The target was a DUF6314 domain-containing protein from Actinomycetes.

Target sequence: MDDTRPGPEPTELVGRWHLERTVQDRRHGRSGTVTGTLRIEPGPDGLVWAESGLLVWQGRTVPVHRTLQVRPAGRGWEVTFEDGRPFHPWVPGTWVDHLCGADHYRGLVEVGPDRRRVDVTWVTTGPTKDDVLRTRLTRTP

Starting minibinder sequence: GFFINFDFRGVPPGEAVERIEREIEEALRELERNPRVSKADVIEVIEDYYFLFSLEYGERDPEESLRAERRLERIIREAYRRLR

The two are predicted to dock like this:
């Protein structure tokens, strides 16, 4: 077992992706959907992961955006917020944790074997929060 | 019904709270003026804005976001008091 790489490298995911997300607020029993795009592109500090879409929430349309970075970290990669503060390690297939105040964010990134589908799950729990975000990313031609 | 005006690209969490406060005040004014608007409609607006704020800001900056979240919670408590 001498040079087996860890799972998918984030550089393999560079490109454009169609984004479909369900947003489930379990505390209040409400849900919505996001339809949009993800671009993964080189940037000054690693890769830029830029989501843009429209959330349909309670019959209303709300624009939504999220920018993360995926940066080299030791022998692997880490995901940071846009300003470089740490978010979580890049370890597809393994649940990761992020604590923010009294809230606990648990995430899972799953990359398909052909690198044409990525599924991302985030579960948030806290004193006033209980929600699940499930995202399906598929490559756009 | 009420329109949620929530586009937060590049908006600091404190400014977002200011915008949400104005929207909650408008909903409360509509309750007084419009017989088709109920207390339940206003409560829904308040809960939607809190969830959307939490979705946008809750994960990323505990210091700045916590200050803004506490301010938003105070605004919401006052709004609920007015709805009683």
């Amino acid at each position: 077992m001498d040079d087996t790489r860890p799972g998918p490298e984030p550089t393999e995911l560079v490109g454009r992706w169609h984004l479909e997300r369900t947003v489930q607020d379990r505390r209040h029993g409400r849900s919505g959907t996001v339809t949009g795009t993800l671009r993964i592109e080189p940037g000054p500090d690693g890769l830029v992961w830029a989501e843009s879409g429209l959330l349909v929430w309670q019959g209303r349309t709300v624009p939504v955006h999220r920018t993360l970075q995926v940066r080299p970290a030791g022998r692997g990669w880490e995901v940071t917020f846009e300003d470089g503060r740490p978010f979580h390690p890049w370890v597809p297939g393994t649940w990761v944790d992020h604590l923010c105040g009294a809230d606990h964010y648990r995430g899972l990134v799953e990359v398909g074997p052909d690198r044409r589908r990525v599924d991302v799950t985030w579960v948030t729990t806290g004193p006033t929060k209980d929600d699940v975000l499930r995202t399906r990313l598929t490559r756009t031609p | 019904g009420f329109f949620i005006n929530f586009d937060f690209r590049g908006v600091p969490p404190g400014e977002a709270v200011e915008r949400i406060e104005r929207e909650i005040e408008e909903a409360l004014r509509e309750l007084e003026r419009n017989p088709r608007v109920s207390k339940a409609d206003v409560i829904e607006v308040i809960e939607d804005y809190y969830f959307l704020f939490s979705l946008e800001y809750g994960e990323r900056d505990p210091e700045e976001s916590l200050r803004a979240e506490r301010r938003l919670e105070r605004i919401i408590r006052e709004a609920y008091r007015r709805l009683r």

All structures described here, and every gain, loss or lack of change in binding, were computed rather than measured.

## Round 1: D48F/E69A

The swaps D48F/E69A were predicted to diminish binding. D48, in the binder's second helix, had formed salt bridges with target R30 and R60 and a hydrogen bond with W57. Phenylalanine lay against target W57, R60 and V62, but could not replace those polar bonds, a plausible source of the loss. In the third helix, A69 withdrew an acid from beside target D103 and made no lasting contact. The starting design remained the incumbent, the best design so far.

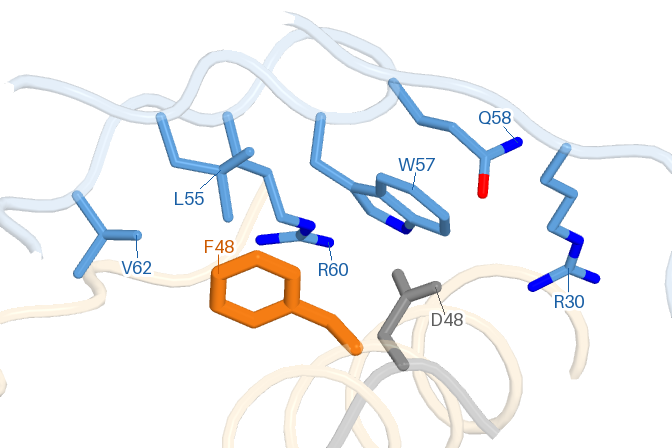
D48F near target R30, W57, R60 and V62, with the old side chain in gray, the new one in orange and target residues in blue. These views use one predicted model apiece and draw its polar contacts as dashes; a bond that most other predictions lack is treated as absent in the text.

## Round 2: F2Y/F51Y

The F2Y/F51Y variant was expected to be a weaker binder and was set aside. Binder loop position 2 only grazed target R60 with either ring. F51, in the second helix, sat against target V23, D25, W57 and D131. Tyrosine kept the first three and hydrogen-bonded to D131, but neighbouring binder Y50 lost its hold on target T128, suggesting that the hydroxyl was accommodated at a cost.

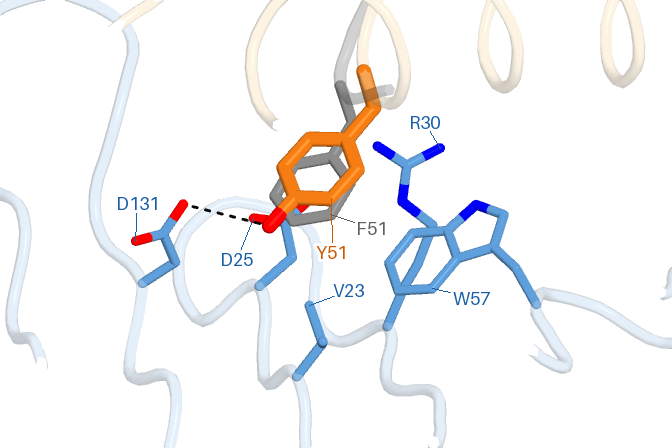
F51Y among target V23, D25, W57 and D131.

## Round 3: D48E/F51P

A large drop in binding was predicted for D48E/F51P, which was discarded. No reliable complex emerged, so the new contacts were unknown. Glutamate preserved the charge at position 48, whereas proline removed the ring facing target V23 and W57 and probably disrupted the second helix, making it the likelier cause.

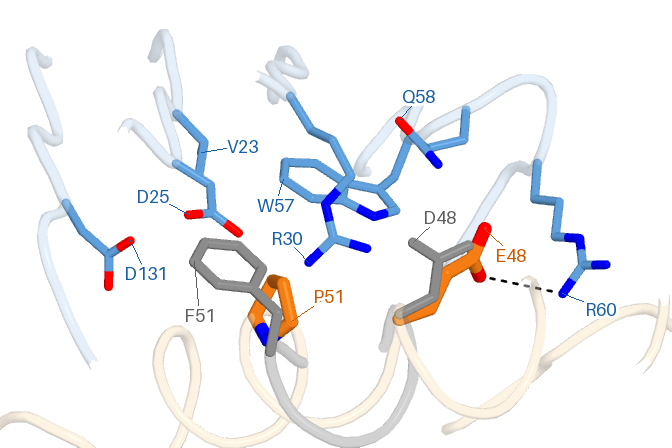
D48E/F51P with target V23, D25, R30, W57, R60 and D131.

## Round 4: D41E/Y50F

D41E/Y50F was predicted to boost binding and became the incumbent. Both swaps lay in the second helix, where neither acid at position 41 engaged the target consistently. F50 still rested against target T128 but lacked the tyrosine's hydrogen bond to it. That bond was apparently dispensable, although the contacts did not explain the gain.

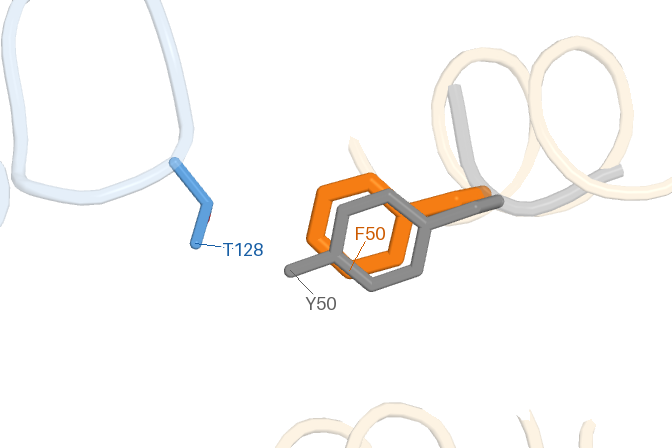
Y50F beside target T128.

## Round 5: D7L/E73K

With D7L/E73K, the design was expected to be a much weaker binder, and the incumbent stood. Leucine in the binder's N-terminal loop touched target P63 as aspartate had. In the third helix, K73 turned a marginal contact with target T128 into a close, hydrogen-bonded one. Binder E59, however, lost its backbone hydrogen bond to target Y105, so the new contact may have come at the expense of the fit elsewhere.

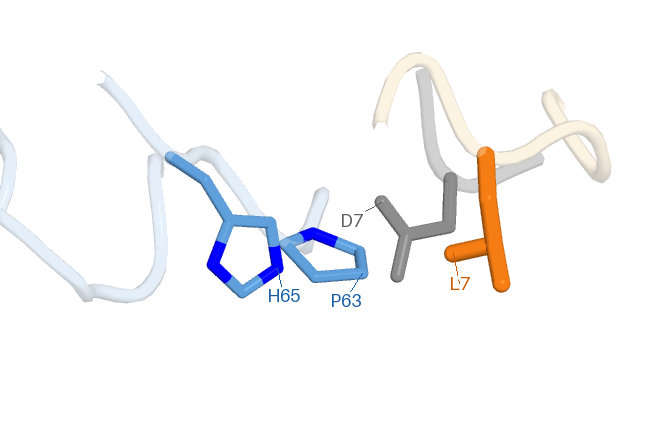
D7L near target P63 and H65.

## Round 6: R9Y/F51Y

Binding was predicted to diminish with R9Y/F51Y, and neither swap was kept. In the N-terminal loop, tyrosine stayed against target H65 but gave up the arginine's hydrogen bond. Y51 again bonded to target D131, while binder E47, F50 and S54 lost contact with target H28, T128 and K129, respectively. The repeated loss at T128 suggested that Y51 unsettled the helix.

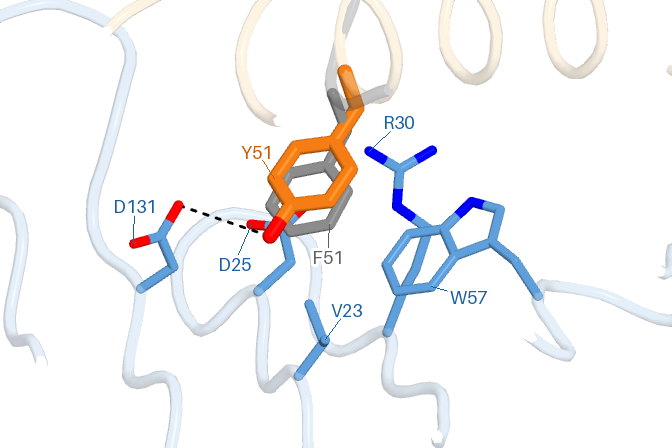
F51Y with target V23, D25, R30, W57 and D131.

## Round 7: E44Q/P62R

The E44Q/P62R variant was expected to be a stronger binder and replaced the incumbent. In the second helix, E44 had only brushed target R30; glutamine settled against it and hydrogen-bonded to target Q58. In the following loop, P62 had scarcely reached target C100, whereas the long, positive arginine formed a salt bridge with target D83 and lay along R85. Binder D61 also gained contact with C100. Either swap could have supplied the benefit.

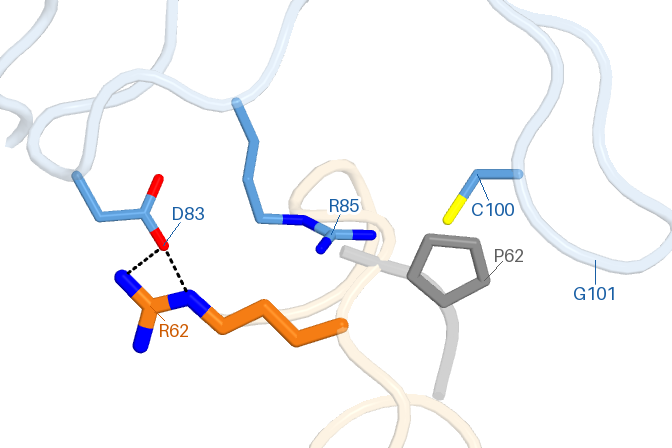
P62R near target D83, R85 and C100.

## Round 8: F6Y/F51W

F6Y/F51W was predicted to diminish binding sharply and was rejected. Loop position 6 stayed against target V62. Tryptophan, like tyrosine before it, retained target V23, D25 and W57 and hydrogen-bonded to D131. Binder L52 picked up V62, but binder Q44 lost target R30 and Q58, and E47 lost H28. The bulkier ring may have displaced that end of the helix.

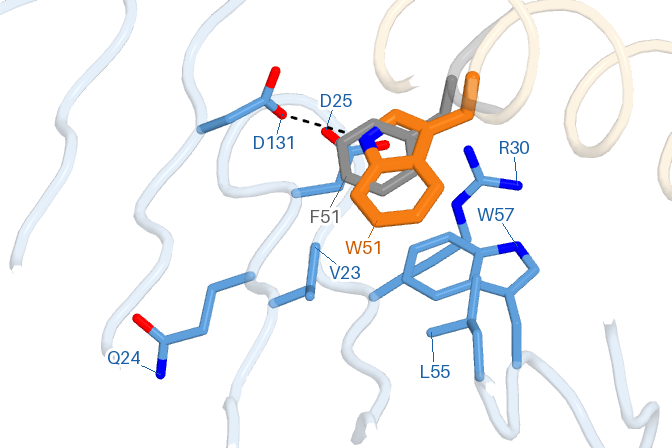
F51W among target V23, D25, W57 and D131.

## Round 9: D7Y/G58L

The D7Y/G58L design was expected to be a far weaker binder and went no further. It could not be placed dependably on the target. D7 had touched target P63, while G58, just beyond the second helix, had hydrogen-bonded through its backbone to target Y105. Glycine permits turns that other residues resist, so leucine may have distorted this loop, though D7Y could also have contributed.

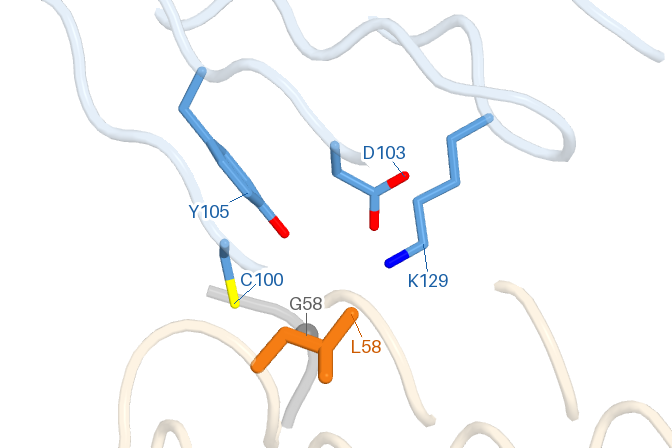
G58L near target C100, D103, Y105 and K129.

## Round 10: I4V/E59P

I4V/E59P was predicted to leave binding essentially unchanged, so the incumbent was retained. Loop position 4 remained marginal to target R60. At loop position 59, proline kept the contacts with target F81, F87 and Y105 and the backbone bond to H98, but lost the salt bridge to R66 and the backbone bond to Y105. This tolerance suggested that nonpolar contact with the aromatic cluster could make up for the charge.

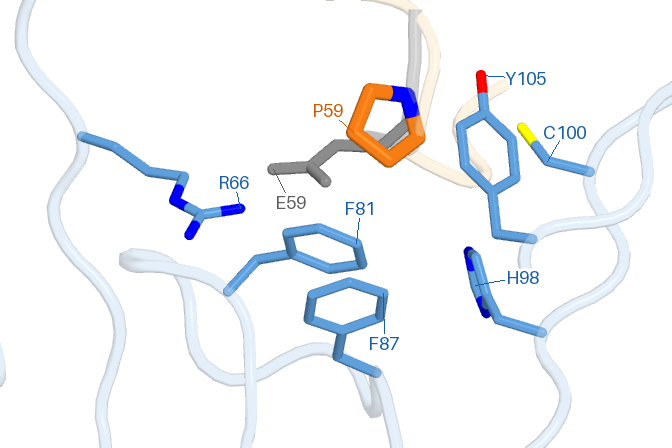
E59P among target R66, F81, F87, H98 and Y105.

## Round 11: E47A/E69D

Predicted binding fell steeply with E47A/E69D, which was not adopted. In the incumbent, second-helix E47 touched target H28 and formed a salt bridge with R30, while E69 paired with target K129 despite the nearby acid D103. The shorter replacements kept none of these contacts, and the binder docked differently, with A47 just skimming target R60. Losing both salt bridges may have freed it to shift.

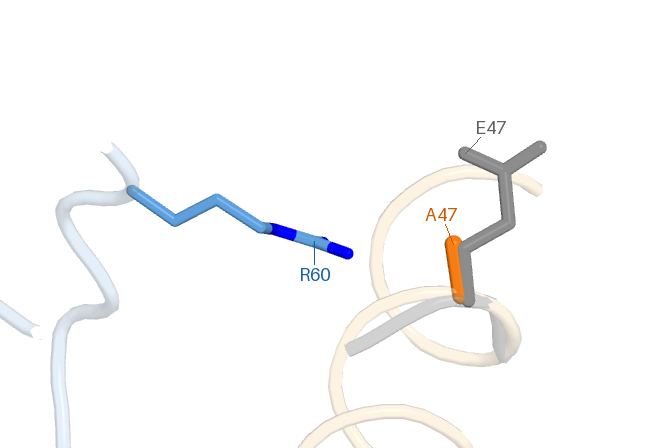
E47A near target R60, with the old binder laid onto the new pose.

## Round 12: Q44T/F50S

Q44T/F50S was expected to yield a much weaker binder and was dropped. No trustworthy binding arrangement was found. Q44 had reached target R30 and Q58, and F50 had covered T128. Both replacements were smaller and less favorable in a helix, so lost contact and poorer helix stability were both plausible explanations.

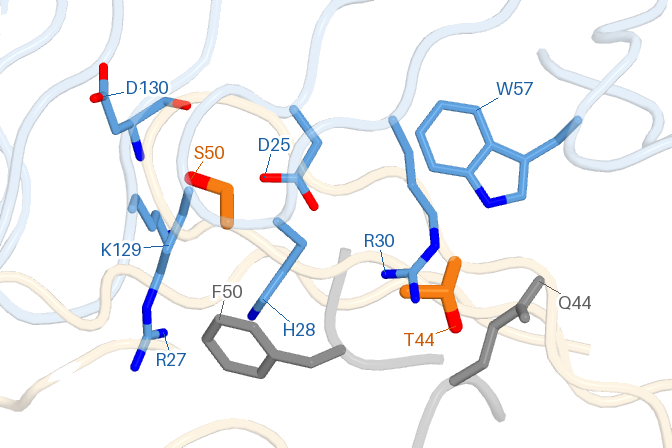
Q44T/F50S near target H28, R30, W57 and K129, with the variant laid onto the earlier design's pose.

## Round 13: F6L/E47T

Little change in binding was predicted for F6L/E47T, and the incumbent stayed. Leucine preserved the nonpolar contact with target V62. Threonine still touched target H28 but lost R30, and binder Q44 lost its hydrogen bond to target Q58. The salt bridge at position 47 therefore appeared nonessential, at least alongside L6.

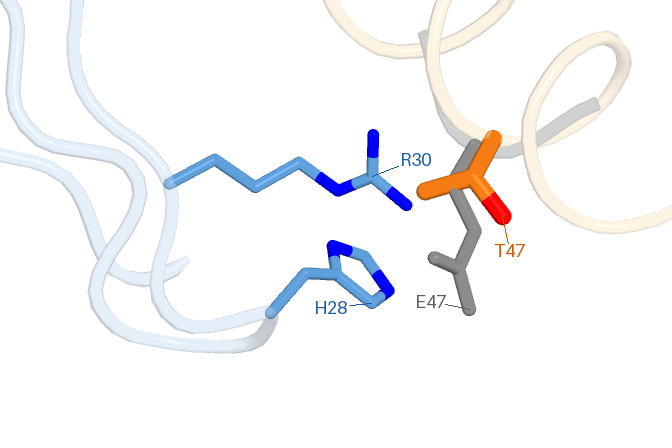
E47T beside target H28 and R30.

## Round 14: D61H/R62K

The D61H/R62K variant was expected to bind about as well as the incumbent and did not displace it. In the binder loop, histidine retained the contact with target C100 and the backbone hydrogen bond to R85, which required no particular side chain. Lysine lay against the similarly charged R85 without bridging to target D83, implying that this salt bridge contributed little.

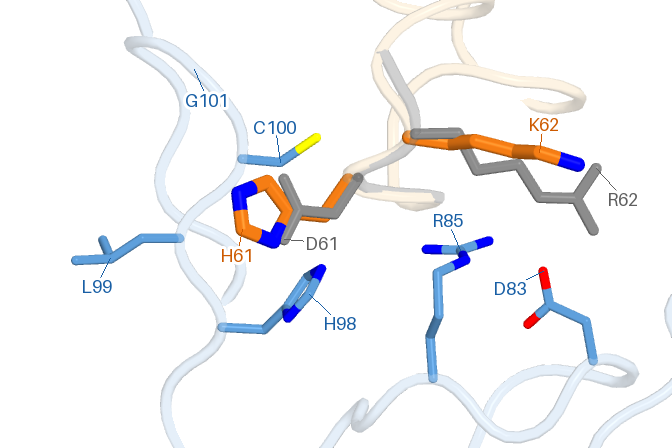
D61H/R62K near target D83, R85 and C100.

## Round 15: F2L/G58E

F2L/G58E was predicted to diminish binding greatly and was not carried forward. Position 2 lost a backbone hydrogen bond that it made to target R60 in the incumbent. E58 touched target Y105 and formed a salt bridge with K129, but glycine's backbone bond to Y105 disappeared. Binder Q44 and E47 also lost contacts. Together with round 9, this suggested that the turn needed glycine more than an added side-chain interaction.

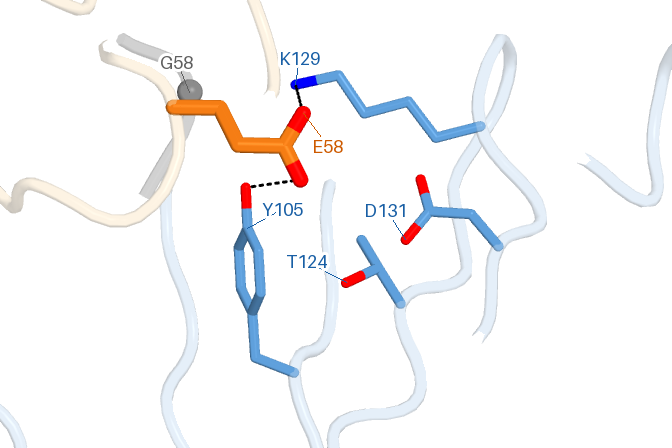
G58E beside target Y105 and K129.

## Round 16: L55E/E59N

A much weaker binder was expected from L55E/E59N, leaving the incumbent in place. Binder L55, late in the second helix, had nestled against target V23 and L133; glutamate lost V23 and hardly reached L133. Asparagine kept the backbone bonds at position 59 but lost target F87 and the R66 salt bridge. Since that bridge had seemed expendable in round 10, the poorer cover of nonpolar surfaces was the likelier problem.

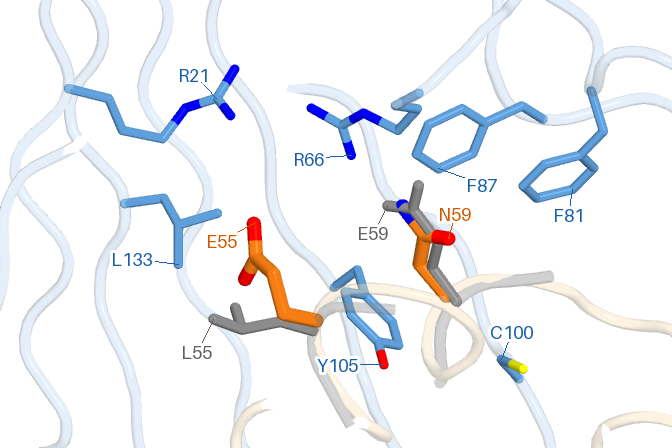
L55E/E59N with target R66, F81, F87, Y105 and L133.

## Round 17: E47T/E69A

The pair E47T/E69A was predicted to diminish binding markedly and was discarded. T47 again retained target H28 but not R30, and A69 lost the salt bridge to target K129. Binder Q44 moved its hydrogen bond from target Q58 to R30. Because E47T had been tolerated in round 13, suspicion fell on E69A, although the differing partner swaps prevented a clean attribution.

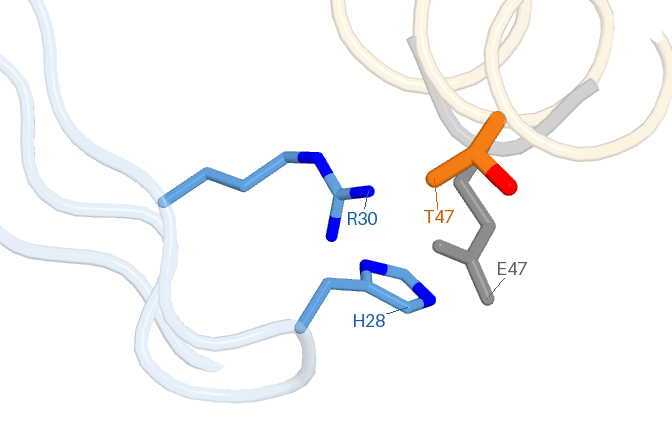
E47T near target H28 and R30.

## Round 18: E59M/R60E

E59M/R60E was predicted to boost binding and became the incumbent. Methionine, flexible and nonpolar, lay against target R66, F81, F87 and Y105 and kept the backbone bonds to H98 and Y105. Binder R60 had made only glancing contacts; E60 formed salt bridges with target R66 and R85 and touched F81. The backbones of binder L55 and E56 also gained hydrogen bonds to R66. The swaps seemed complementary, with methionine serving the aromatic cluster and the relocated acid serving the arginines.

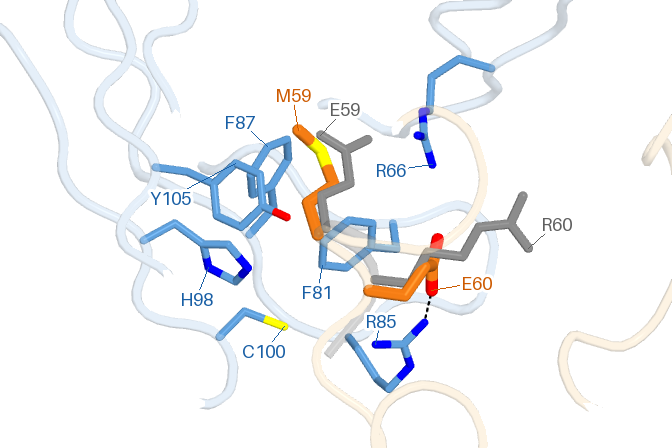
E59M/R60E among target R66, F81, R85, F87, H98 and Y105.

## What the predictions favored

The best design carried D41E/E44Q/Y50F/E59M/R60E/P62R and was expected to be a far stronger binder than the starting sequence.

Final sequence: GFFINFDFRGVPPGEAVERIEREIEEALRELERNPRVSKAEVIQVIEDYFFLFSLEYGMEDREESLRAERRLERIIREAYRRLR

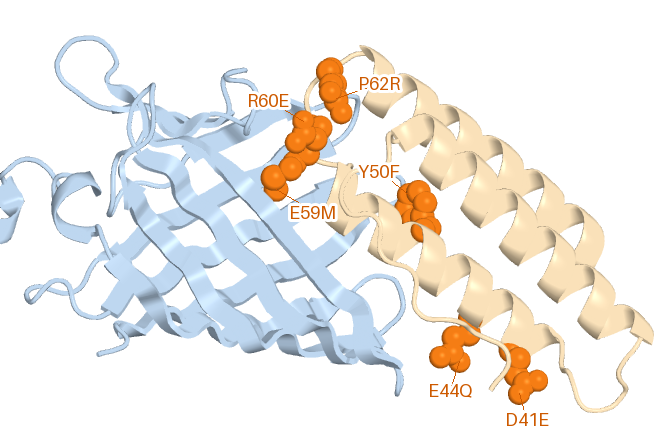
The whole final complex, with the target in pale blue, the binder in pale orange and side chains differing from the start as orange spheres.

Because swaps were always paired, preferences at single positions remained inferences. The predictions favored a nonpolar face on the binder's second helix, with F51 against target V23 and W57, L55 against V23 and L133, and F50 against T128 and K129. Around it, they favored polar residues: Q44 for target R30 and Q58, D48 for W57, and E69, long enough to reach K129. D7 and R9 were best left facing target P63 and H65.

In the loop after that helix, the preferred arrangement was glycine at 58 for the backbone bond to target Y105, methionine at 59 for the aromatic cluster, and glutamate at 60 between target R66 and R85. Binder positions 4, 6, 47, 61 and 62 appeared more tolerant. The changes to avoid were enlarging or replacing F51, adding a side chain at 58, placing charge at 55, and shortening residues 44, 50 or 69 too far to reach the target. A new hydrogen bond or salt bridge did not improve predicted binding when it came with the loss of these established helix and backbone contacts.